Q: The target is an acyltransferase from Bacilli, and the binder is an antibody Fv, with each chain numbered sequentially.

Target: MKKIIFLLKERNPRLSNKKRADMYRKKLGRMGGDCEVFMKVSFGSEPYLIELGDNVRITYGVKFITHDGGIFVLRNLGLAKNKAVYGKIKIGNNTFIGNDAIILPGVTIGDNCIIGAGSVVTRSIPSNSVAAGVPAKVLRSIQEYLENNEPLMHETLKMTAIEKKDYLLKNGDNKFIKK

Starting design: VH: QVQLQESGPGLVAPSQSLSITCTVSGFSLRVSIINWVRQPPGKGLEWLGMIWLNGKTYYNSALKSRLSISKDNSKSQVFLKMNSLHTDDTARYYCARERNFGLGYWGQGTTVTVSS VL: DIVLTQSPASLSASVGETVTITCRASGNLLDGLAWYQQKQGKSPQLLVYYADNLADGVPSRFSGSGSGTQYSLKINSLQPDDFGSYYCQHNDEKLTFGGGTKLEIK

Predicted starting complex, target first:
Amino acid sequence: MKKIIFLLKERNPRLSNKKRADMYRKKLGRMGGDCEVFMKVSFGSEPYLIELGDNVRITYGVKFITHDGGIFVLRNLGLAKNKAVYGKIKIGNNTFIGNDAIILPGVTIGDNCIIGAGSVVTRSIPSNSVAAGVPAKVLRSIQEYLENNEPLMHETLKMTAIEKKDYLLKNGDNKFIKK
Amino acid sequence: QVQLQESGPGLVAPSQSLSITCTVSGFSLRVSIINWVRQPPGKGLEWLGMIWLNGKTYYNSALKSRLSISKDNSKSQVFLKMNSLHTDDTARYYCARERNFGLGYWGQGTTVTVSS
Amino acid sequence: DIVLTQSPASLSASVGETVTITCRASGNLLDGLAWYQQKQGKSPQLLVYYADNLADGVPSRFSGSGSGTQYSLKINSLQPDDFGSYYCQHNDEKLTFGGGTKLEIK
Repeated sequence: MKKIIFLLKERNPRLSNKKRADMYRKKLGRMGGDCEVFMKVSFGSEPYLIELGDNVRITYGVKFITHDGGIFVLRNLGLAKNKAVYGKIKIGNNTFIGNDAIILPGVTIGDNCIIGAGSVVTRSIPSNSVAAGVPAKVLRSIQEYLENNEPLMHETLKMTAIEKKDYLLKNGDNKFIKK
Repeated sequence: QVQLQESGPGLVAPSQSLSITCTVSGFSLRVSIINWVRQPPGKGLEWLGMIWLNGKTYYNSALKSRLSISKDNSKSQVFLKMNSLHTDDTARYYCARERNFGLGYWGQGTTVTVSS
Repeated sequence: DIVLTQSPASLSASVGETVTITCRASGNLLDGLAWYQQKQGKSPQLLVYYADNLADGVPSRFSGSGSGTQYSLKINSLQPDDFGSYYCQHNDEKLTFGGGTKLEIK
């Protein structure tokens, strides 16, 4: 009964990401203040091995893996009867985990990090890093990220939706990120 | 044409305070991390502290009680103040810009001698 | 705080030789280690950042390596201009320099 009620509430599309994070607070090993958890995030079968700092944003579809499921092969060979392998995952303060990233057992991601969407994080990431890829690698520092993006910033967060639309369309197609 | 230039008093008496100004050009101080490093004559490099992107300051634990770092983005200047000088504080003082996890740009340094 | 221990403290070598300088850390640096060269009377110059990335303009005979708590700077085919002092440095909330290695001509 409690498990079914939790799942129904967690899947509510009107639930705020901060409230969804609070639903997991007692299930995780640690969770700091002001965290956000988007929909379809999986903390796996050992959520108590996961620690989140303050102001962590975990976006849609992120998966945490706290044990090595590949030991199944060794068990079937008779080389690991009744055995398993685990790892803790730690996420530092003020860190953003992009959509559909996968975080492997034993990984520590530091403070002020940005993990790109779709990344597979197989090794720990130092603080102040932008990292992405499969496997994820440090691409640049948060300082370089600021330097590169600062000329592209628009002061739109206090605008109404209508004001924002008019502003963005009027300022032309050349002010947006280009890849 | 990134440049950093330190300007300090040269000679200072013990127990007095040291003030050094780092003037920068060729980049925006607002989006930069500036570190202070000193080198006593014939000795190695010693990190003093830094001012981070959001204005937060970090200091060498052994010197923290005597150090203050600040900046003025509009003047492109970073300031180092050190109180209660000892003769051991005699050194060349550098400011350096951090980028990509390294101190990529250094000033020429300014020599400060602490003597009676 | 992280402590960095460089070895050797001084090293004599001839032009054309290959030398290796090491930096040992008291804790895992997660590849956040830089190397600097300082010539007599000059400001330090960045050689390597993030363990193994060469800074712009640094000759390819320089290379950094290592992970975790152990890092090295290798200089292949020494040139006369390579003699001076070398420092490792870790970059986190606080920065730490190694004690330095003086590379002298034999």

How does the starting design sit?

A: All structures and binding changes here come from computation, not from laboratory measurement. The heavy chain lies along a target helix, where heavy-chain Val31, Ile33, Trp52 and Leu53 gather around target Ile142, Gln143 and Leu146. Heavy-chain Arg30, Arg97 and Arg99 form salt bridges with the helix's glutamates. Heavy-chain Phe101 and light-chain Leu30 and Tyr50 cover neighboring loops and strands, around target Pro126 and Val138. This is the first template, meaning the best design so far, from which each variant is made.

Q: What does heavy-chain I33V do?

A: Ile33, in CDR-H1, rests against target Gln143. With valine, the variant is predicted to bind much worse, and it cannot be placed reliably on the target. Only a methyl group is lost, which suggests a close fit here.

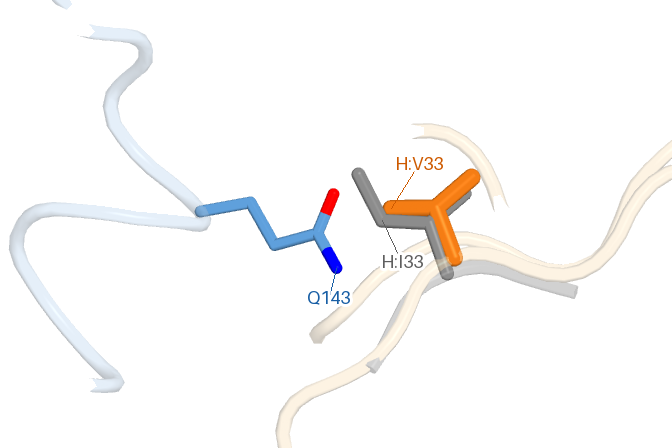
Heavy-chain I33V beside target Gln143, with the old side chain gray, the new one orange and target residues blue. In every panel, a dashed line is a polar contact in that particular model; a bond that most other predictions lack is treated as absent in the text.

Q: What about heavy-chain R30L with light-chain Y50E?

A: Arg30 forms a salt bridge with target Glu150, while Tyr50, in CDR-L2, lies against target Pro126 and Val138. The calculation strongly disfavors the pair and gives no dependable arrangement. Losing the bridge could be responsible, as could putting a charge beside nonpolar residues.

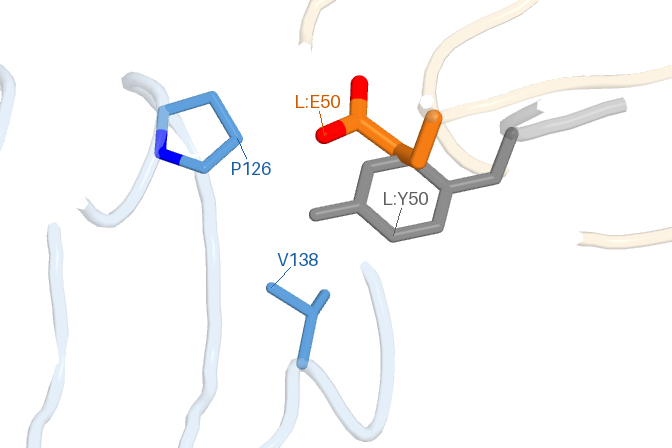
Light-chain Y50E with target Pro126 and Val138.

Q: And heavy-chain L53E with light-chain E93M?

A: Leu53, in CDR-H2, nestles among target Ile142, Gln143 and Leu146, whereas Glu93, in CDR-L3, has no consistent partner. Predicted affinity falls sharply, and the binder's position becomes uncertain. A carboxylate probably suits that largely greasy patch poorly, though the swaps cannot be judged separately.

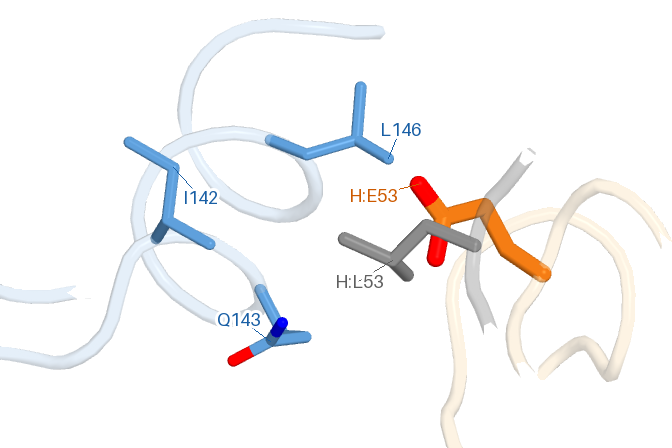
Heavy-chain L53E with target Ile142, Gln143 and Leu146.

Q: How does heavy-chain L53F fare with light-chain L30D?

A: Leu53 sits on that same helix patch, and Leu30, in CDR-L1, touches target Ser124 and Pro126. The combination is expected to hurt, and it leaves no trustworthy geometry to inspect. The ring may be too bulky, or aspartate may be too polar a neighbor for the proline.

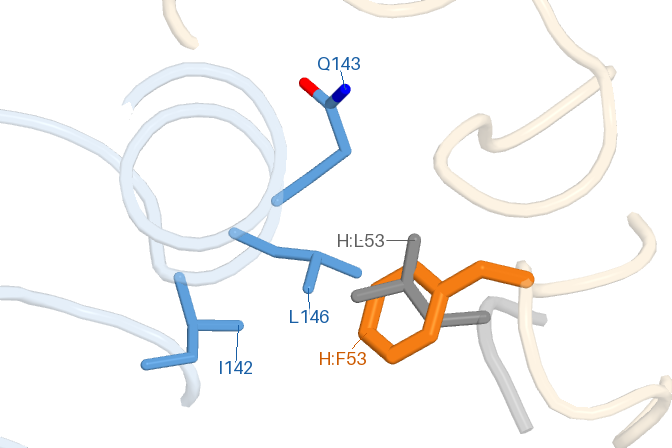
Heavy-chain L53F with target Ile142, Gln143 and Leu146.

Q: What happens with light-chain G32L?

A: Gly32, in CDR-L1, makes no lasting contact with the target. This variant is predicted to bind much more tightly and becomes the template. The new leucine reaches target Pro126, likely burying nonpolar surface that glycine leaves open. Nearby, heavy-chain Trp52 gains target Asn128, heavy-chain Phe101 leaves target Val138, and light-chain Tyr50 leaves the proline.

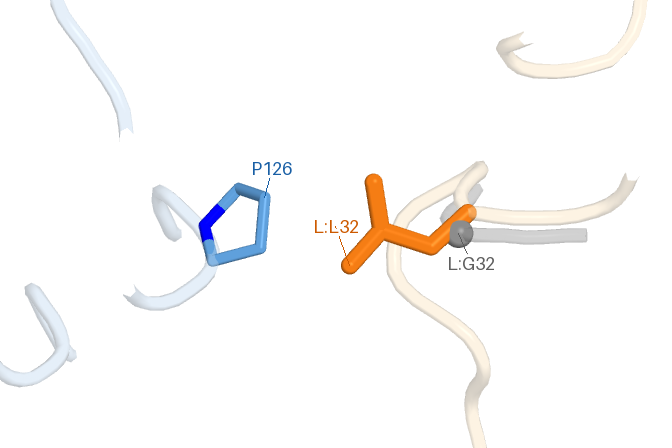
Light-chain G32L with target Pro126.

Q: What about light-chain Y50Q and E93N together?

A: In this template, Tyr50 touches target Val138, and Glu93 lies near the like-charged target Asp111. Predicted affinity rises, so both swaps are carried forward. Asn93 hydrogen-bonds to target Asn128, which heavy-chain Trp52 no longer touches, and Gln50 only grazes Val138. Trading repulsion for a hydrogen bond is a plausible reason, but neither swap is tested alone.

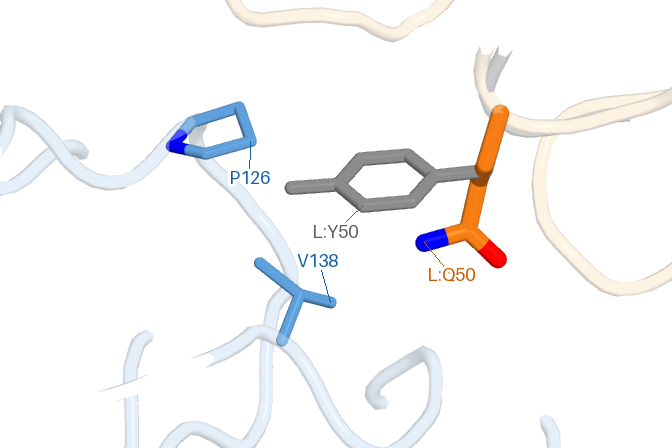
Light-chain Y50Q with target Pro126 and Val138.

Q: And heavy-chain L53P with light-chain L30Y?

A: Leu53 meets target Ile142, Gln143 and Leu146, and Leu30 now meets just target Pro126. The variant is predicted to bind more weakly. Pro53 keeps only Leu146, while Tyr30 covers target Ser124 and Pro126. Heavy-chain Trp52 regains target Asn128, and heavy-chain Asn100 hydrogen-bonds to the backbone of target Ser141. Thinner coverage of the helix may outweigh these gains, although the tyrosine could also be costly.

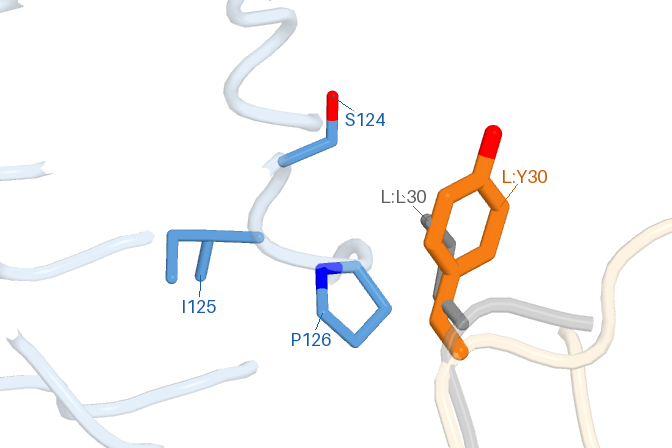
Light-chain L30Y with target Ser124, Ile125 and Pro126.

Q: What does heavy-chain L53I do alone?

A: It replaces the leucine lying on target Ile142, Gln143 and Leu146. Predicted binding is about the same, and the template stays. Ile53 keeps Gln143 and Leu146, heavy-chain Trp52 picks up target Asn112 and Asn128, and heavy-chain Val31 loses target Glu150. An aliphatic side chain of the same size seems an adequate substitute.

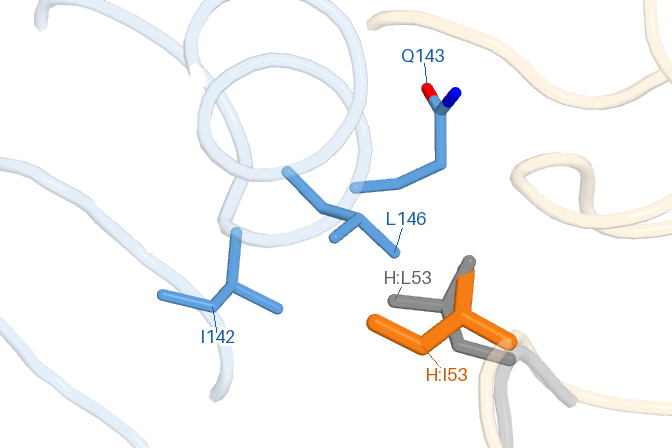
Heavy-chain L53I with target Ile142, Gln143 and Leu146.

Q: How about heavy-chain F101M with light-chain L32V?

A: Phe101, in CDR-H3, contacts target Asn128 and Ser141, and Leu32 contacts target Pro126. This pair is disfavored by the calculation. Met101 touches target Asn128 and Ser129, and Val32 still reaches the proline. Losing the flat ring or shortening the leucine could each bury less surface.

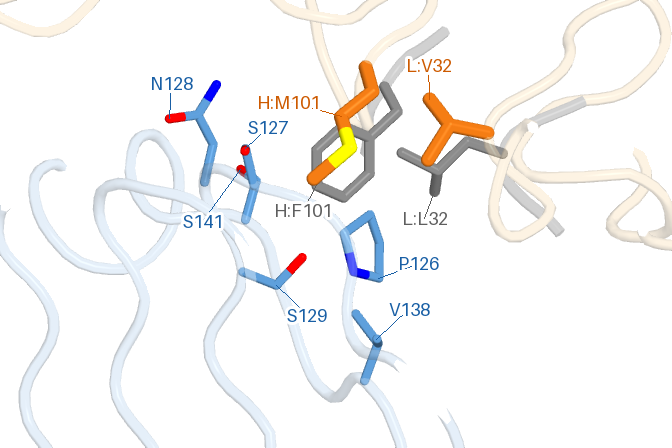
Heavy-chain F101M and light-chain L32V with target Pro126, Asn128, Ser129 and Ser141.

Q: What if heavy-chain I33V comes with heavy-chain N100T?

A: Ile33 leans on target Gln143, and Asn100, in CDR-H3, hydrogen-bonds to target Glu144. Predicted affinity falls. Val33 still touches Gln143, but Thr100 meets Glu144 without the hydrogen bond. Heavy-chain Val31 loses its backbone hydrogen bond to Gln143 and its contacts with target Glu147 and Glu150. Heavy-chain Arg99 and Phe101 gain contacts, apparently too little to offset the lost bonds.

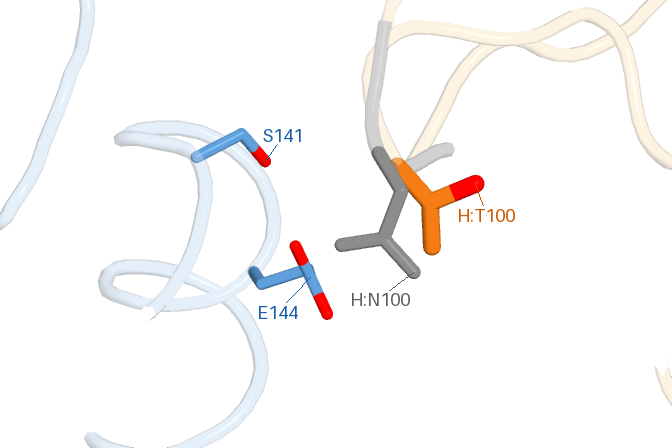
Heavy-chain N100T with target Ser141 and Glu144.

Q: And heavy-chain V31F with light-chain L32H?

A: Val31, in CDR-H1, has that backbone bond to target Gln143 and fits against target Leu146, Glu147 and Glu150, while Leu32 covers target Pro126. The swaps are expected to hurt badly, and no reliable binding arrangement emerges. Phenylalanine may crowd the helix, or the more polar histidine may suit the proline poorly.

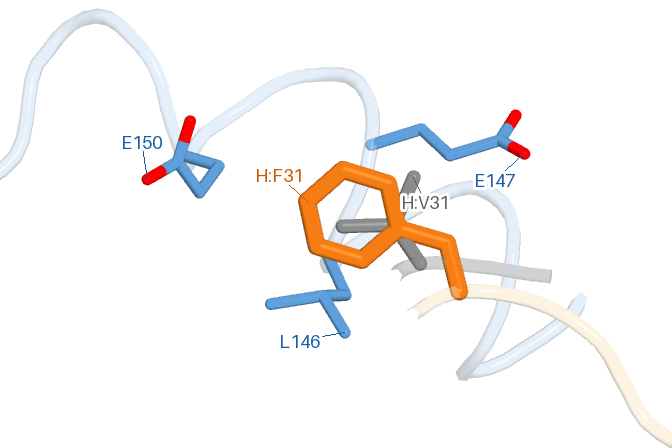
Heavy-chain V31F with target Leu146, Glu147 and Glu150.

Q: What about heavy-chain V31L with light-chain L32I?

A: Again, Val31 starts against the target helix and Leu32 against target Pro126. The calculation shows essentially no preference, so the template is kept. Leu31 preserves the backbone bond and touches target Leu146 and Glu150, though not Glu147, and Ile32 stays on the proline. Both positions appear to tolerate modest aliphatic changes.

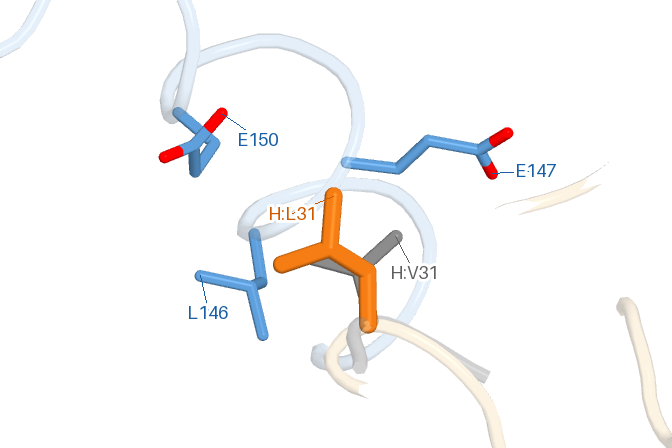
Heavy-chain V31L with target Leu146, Glu147 and Glu150.

Q: What does heavy-chain R99M do?

A: Arg99, in CDR-H3, forms salt bridges with target Glu144 and Glu147. Predicted affinity hardly moves, and the swap is not carried forward. Methionine loses the bridges and merely brushes target Gln143. Perhaps those charge pairs repay little more than the cost of taking the charges out of water.

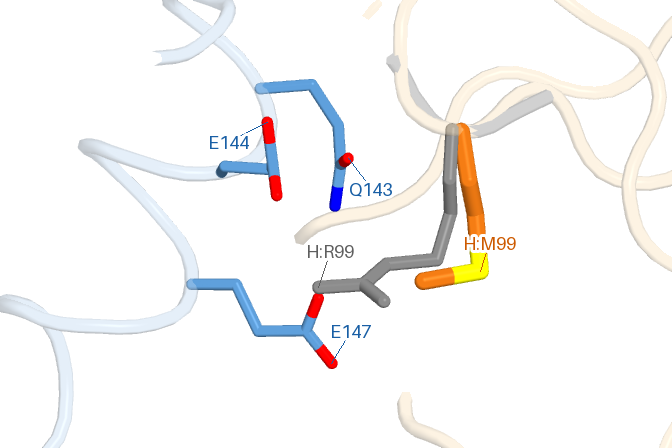
Heavy-chain R99M with target Gln143, Glu144 and Glu147.

Q: And light-chain L30R?

A: Leu30 rests on target Pro126. With arginine, the design is predicted to bind far more weakly. The new side chain touches target Ser124 and Pro126, heavy-chain Trp52 gains target Asn128, and heavy-chain Val31 loses target Glu150. These contacts do not explain so large a drop, though partly burying a charge might.

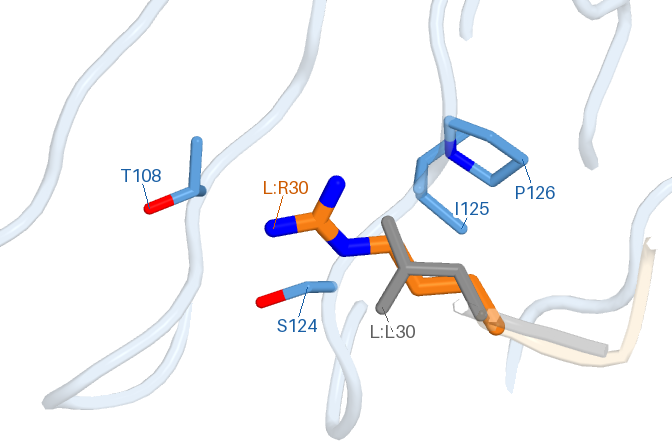
Light-chain L30R with target Thr108, Ser124, Ile125 and Pro126.

Q: How do heavy-chain N100S and F101W fare together?

A: Asn100 hydrogen-bonds to target Glu144, and Phe101 lies against target Asn128 and Ser141. The variant is predicted to bind better and becomes the template. Ser100 keeps the hydrogen bond, while Trp101 spreads across target Ser129, Val138, Arg140 and Ser141. Heavy-chain Trp52 gains target Asn128, heavy-chain Val31 loses target Glu150, and heavy-chain Arg97 loses its salt bridge to target Glu147. The larger ring may cover the strands more fully, but the credit belongs to the pair.

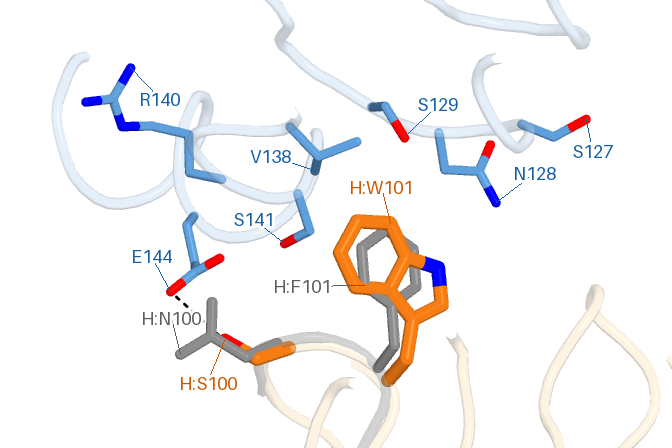
Heavy-chain F101W and N100S with target Ser129, Val138, Arg140, Ser141 and Glu144.

Q: What happens with heavy-chain I33Y?

A: Ile33 still sits against target Gln143. The swap is heavily disfavored by the calculation. Tyrosine also touches Gln143, and heavy-chain Arg97 recovers its bridge to target Glu147, so the contacts leave the result unexplained. Taken with the valine variants, it suggests a space that closely matches isoleucine.

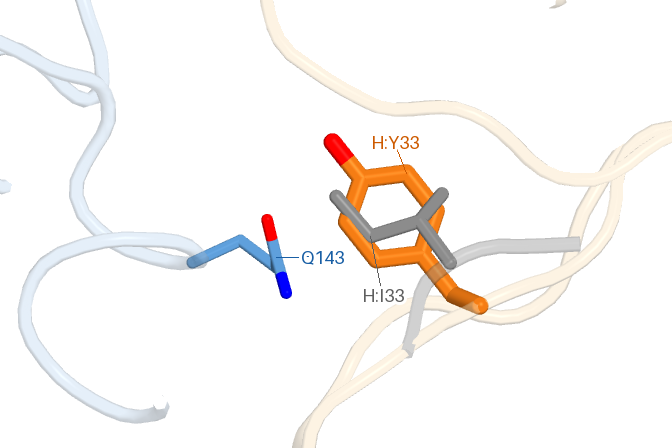
Heavy-chain I33Y with target Gln143.

Q: Which design comes out best overall?

A: It carries light-chain G32L, Y50Q and E93N with heavy-chain N100S and F101W. It is predicted to bind far better than the starting design, and its interface is modelled with confidence.

Final design: VH: QVQLQESGPGLVAPSQSLSITCTVSGFSLRVSIINWVRQPPGKGLEWLGMIWLNGKTYYNSALKSRLSISKDNSKSQVFLKMNSLHTDDTARYYCARERSWGLGYWGQGTTVTVSS VL: DIVLTQSPASLSASVGETVTITCRASGNLLDLLAWYQQKQGKSPQLLVYQADNLADGVPSRFSGSGSGTQYSLKINSLQPDDFGSYYCQHNDNKLTFGGGTKLEIK

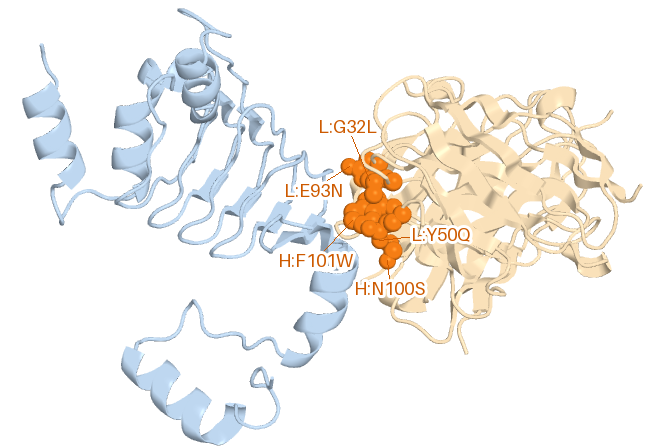
The whole final complex, with the target pale blue, the binder pale orange and side chains that differ from the start as orange spheres.

Q: What does this target want from a binder?

A: The predictions favor well-fitted aliphatic side chains along the target helix at Ile142, Gln143 and Leu146. That means isoleucine at heavy-chain 33, leucine or isoleucine at 53, and valine or leucine at 31, whose backbone hydrogen-bonds to Gln143. They also favor nonpolar cover for target Pro126 from light-chain Leu30 and Leu32, the latter being the clearest single gain.

In paired swaps, they favor heavy-chain Trp101 over the strands with Ser100 bonding to target Glu144, and light-chain Gln50 with a neutral Asn93 bonding to target Asn128. The salt bridges of heavy-chain Arg99 appear dispensable.

The calculation argues against valine or tyrosine at heavy-chain 33 and arginine at light-chain 30. Less certainly, since the evidence comes from pairs, it disfavors acidic residues against either nonpolar patch, proline at heavy-chain 53, and aromatic rings at heavy-chain 31 and 53 or light-chain 30 and 32.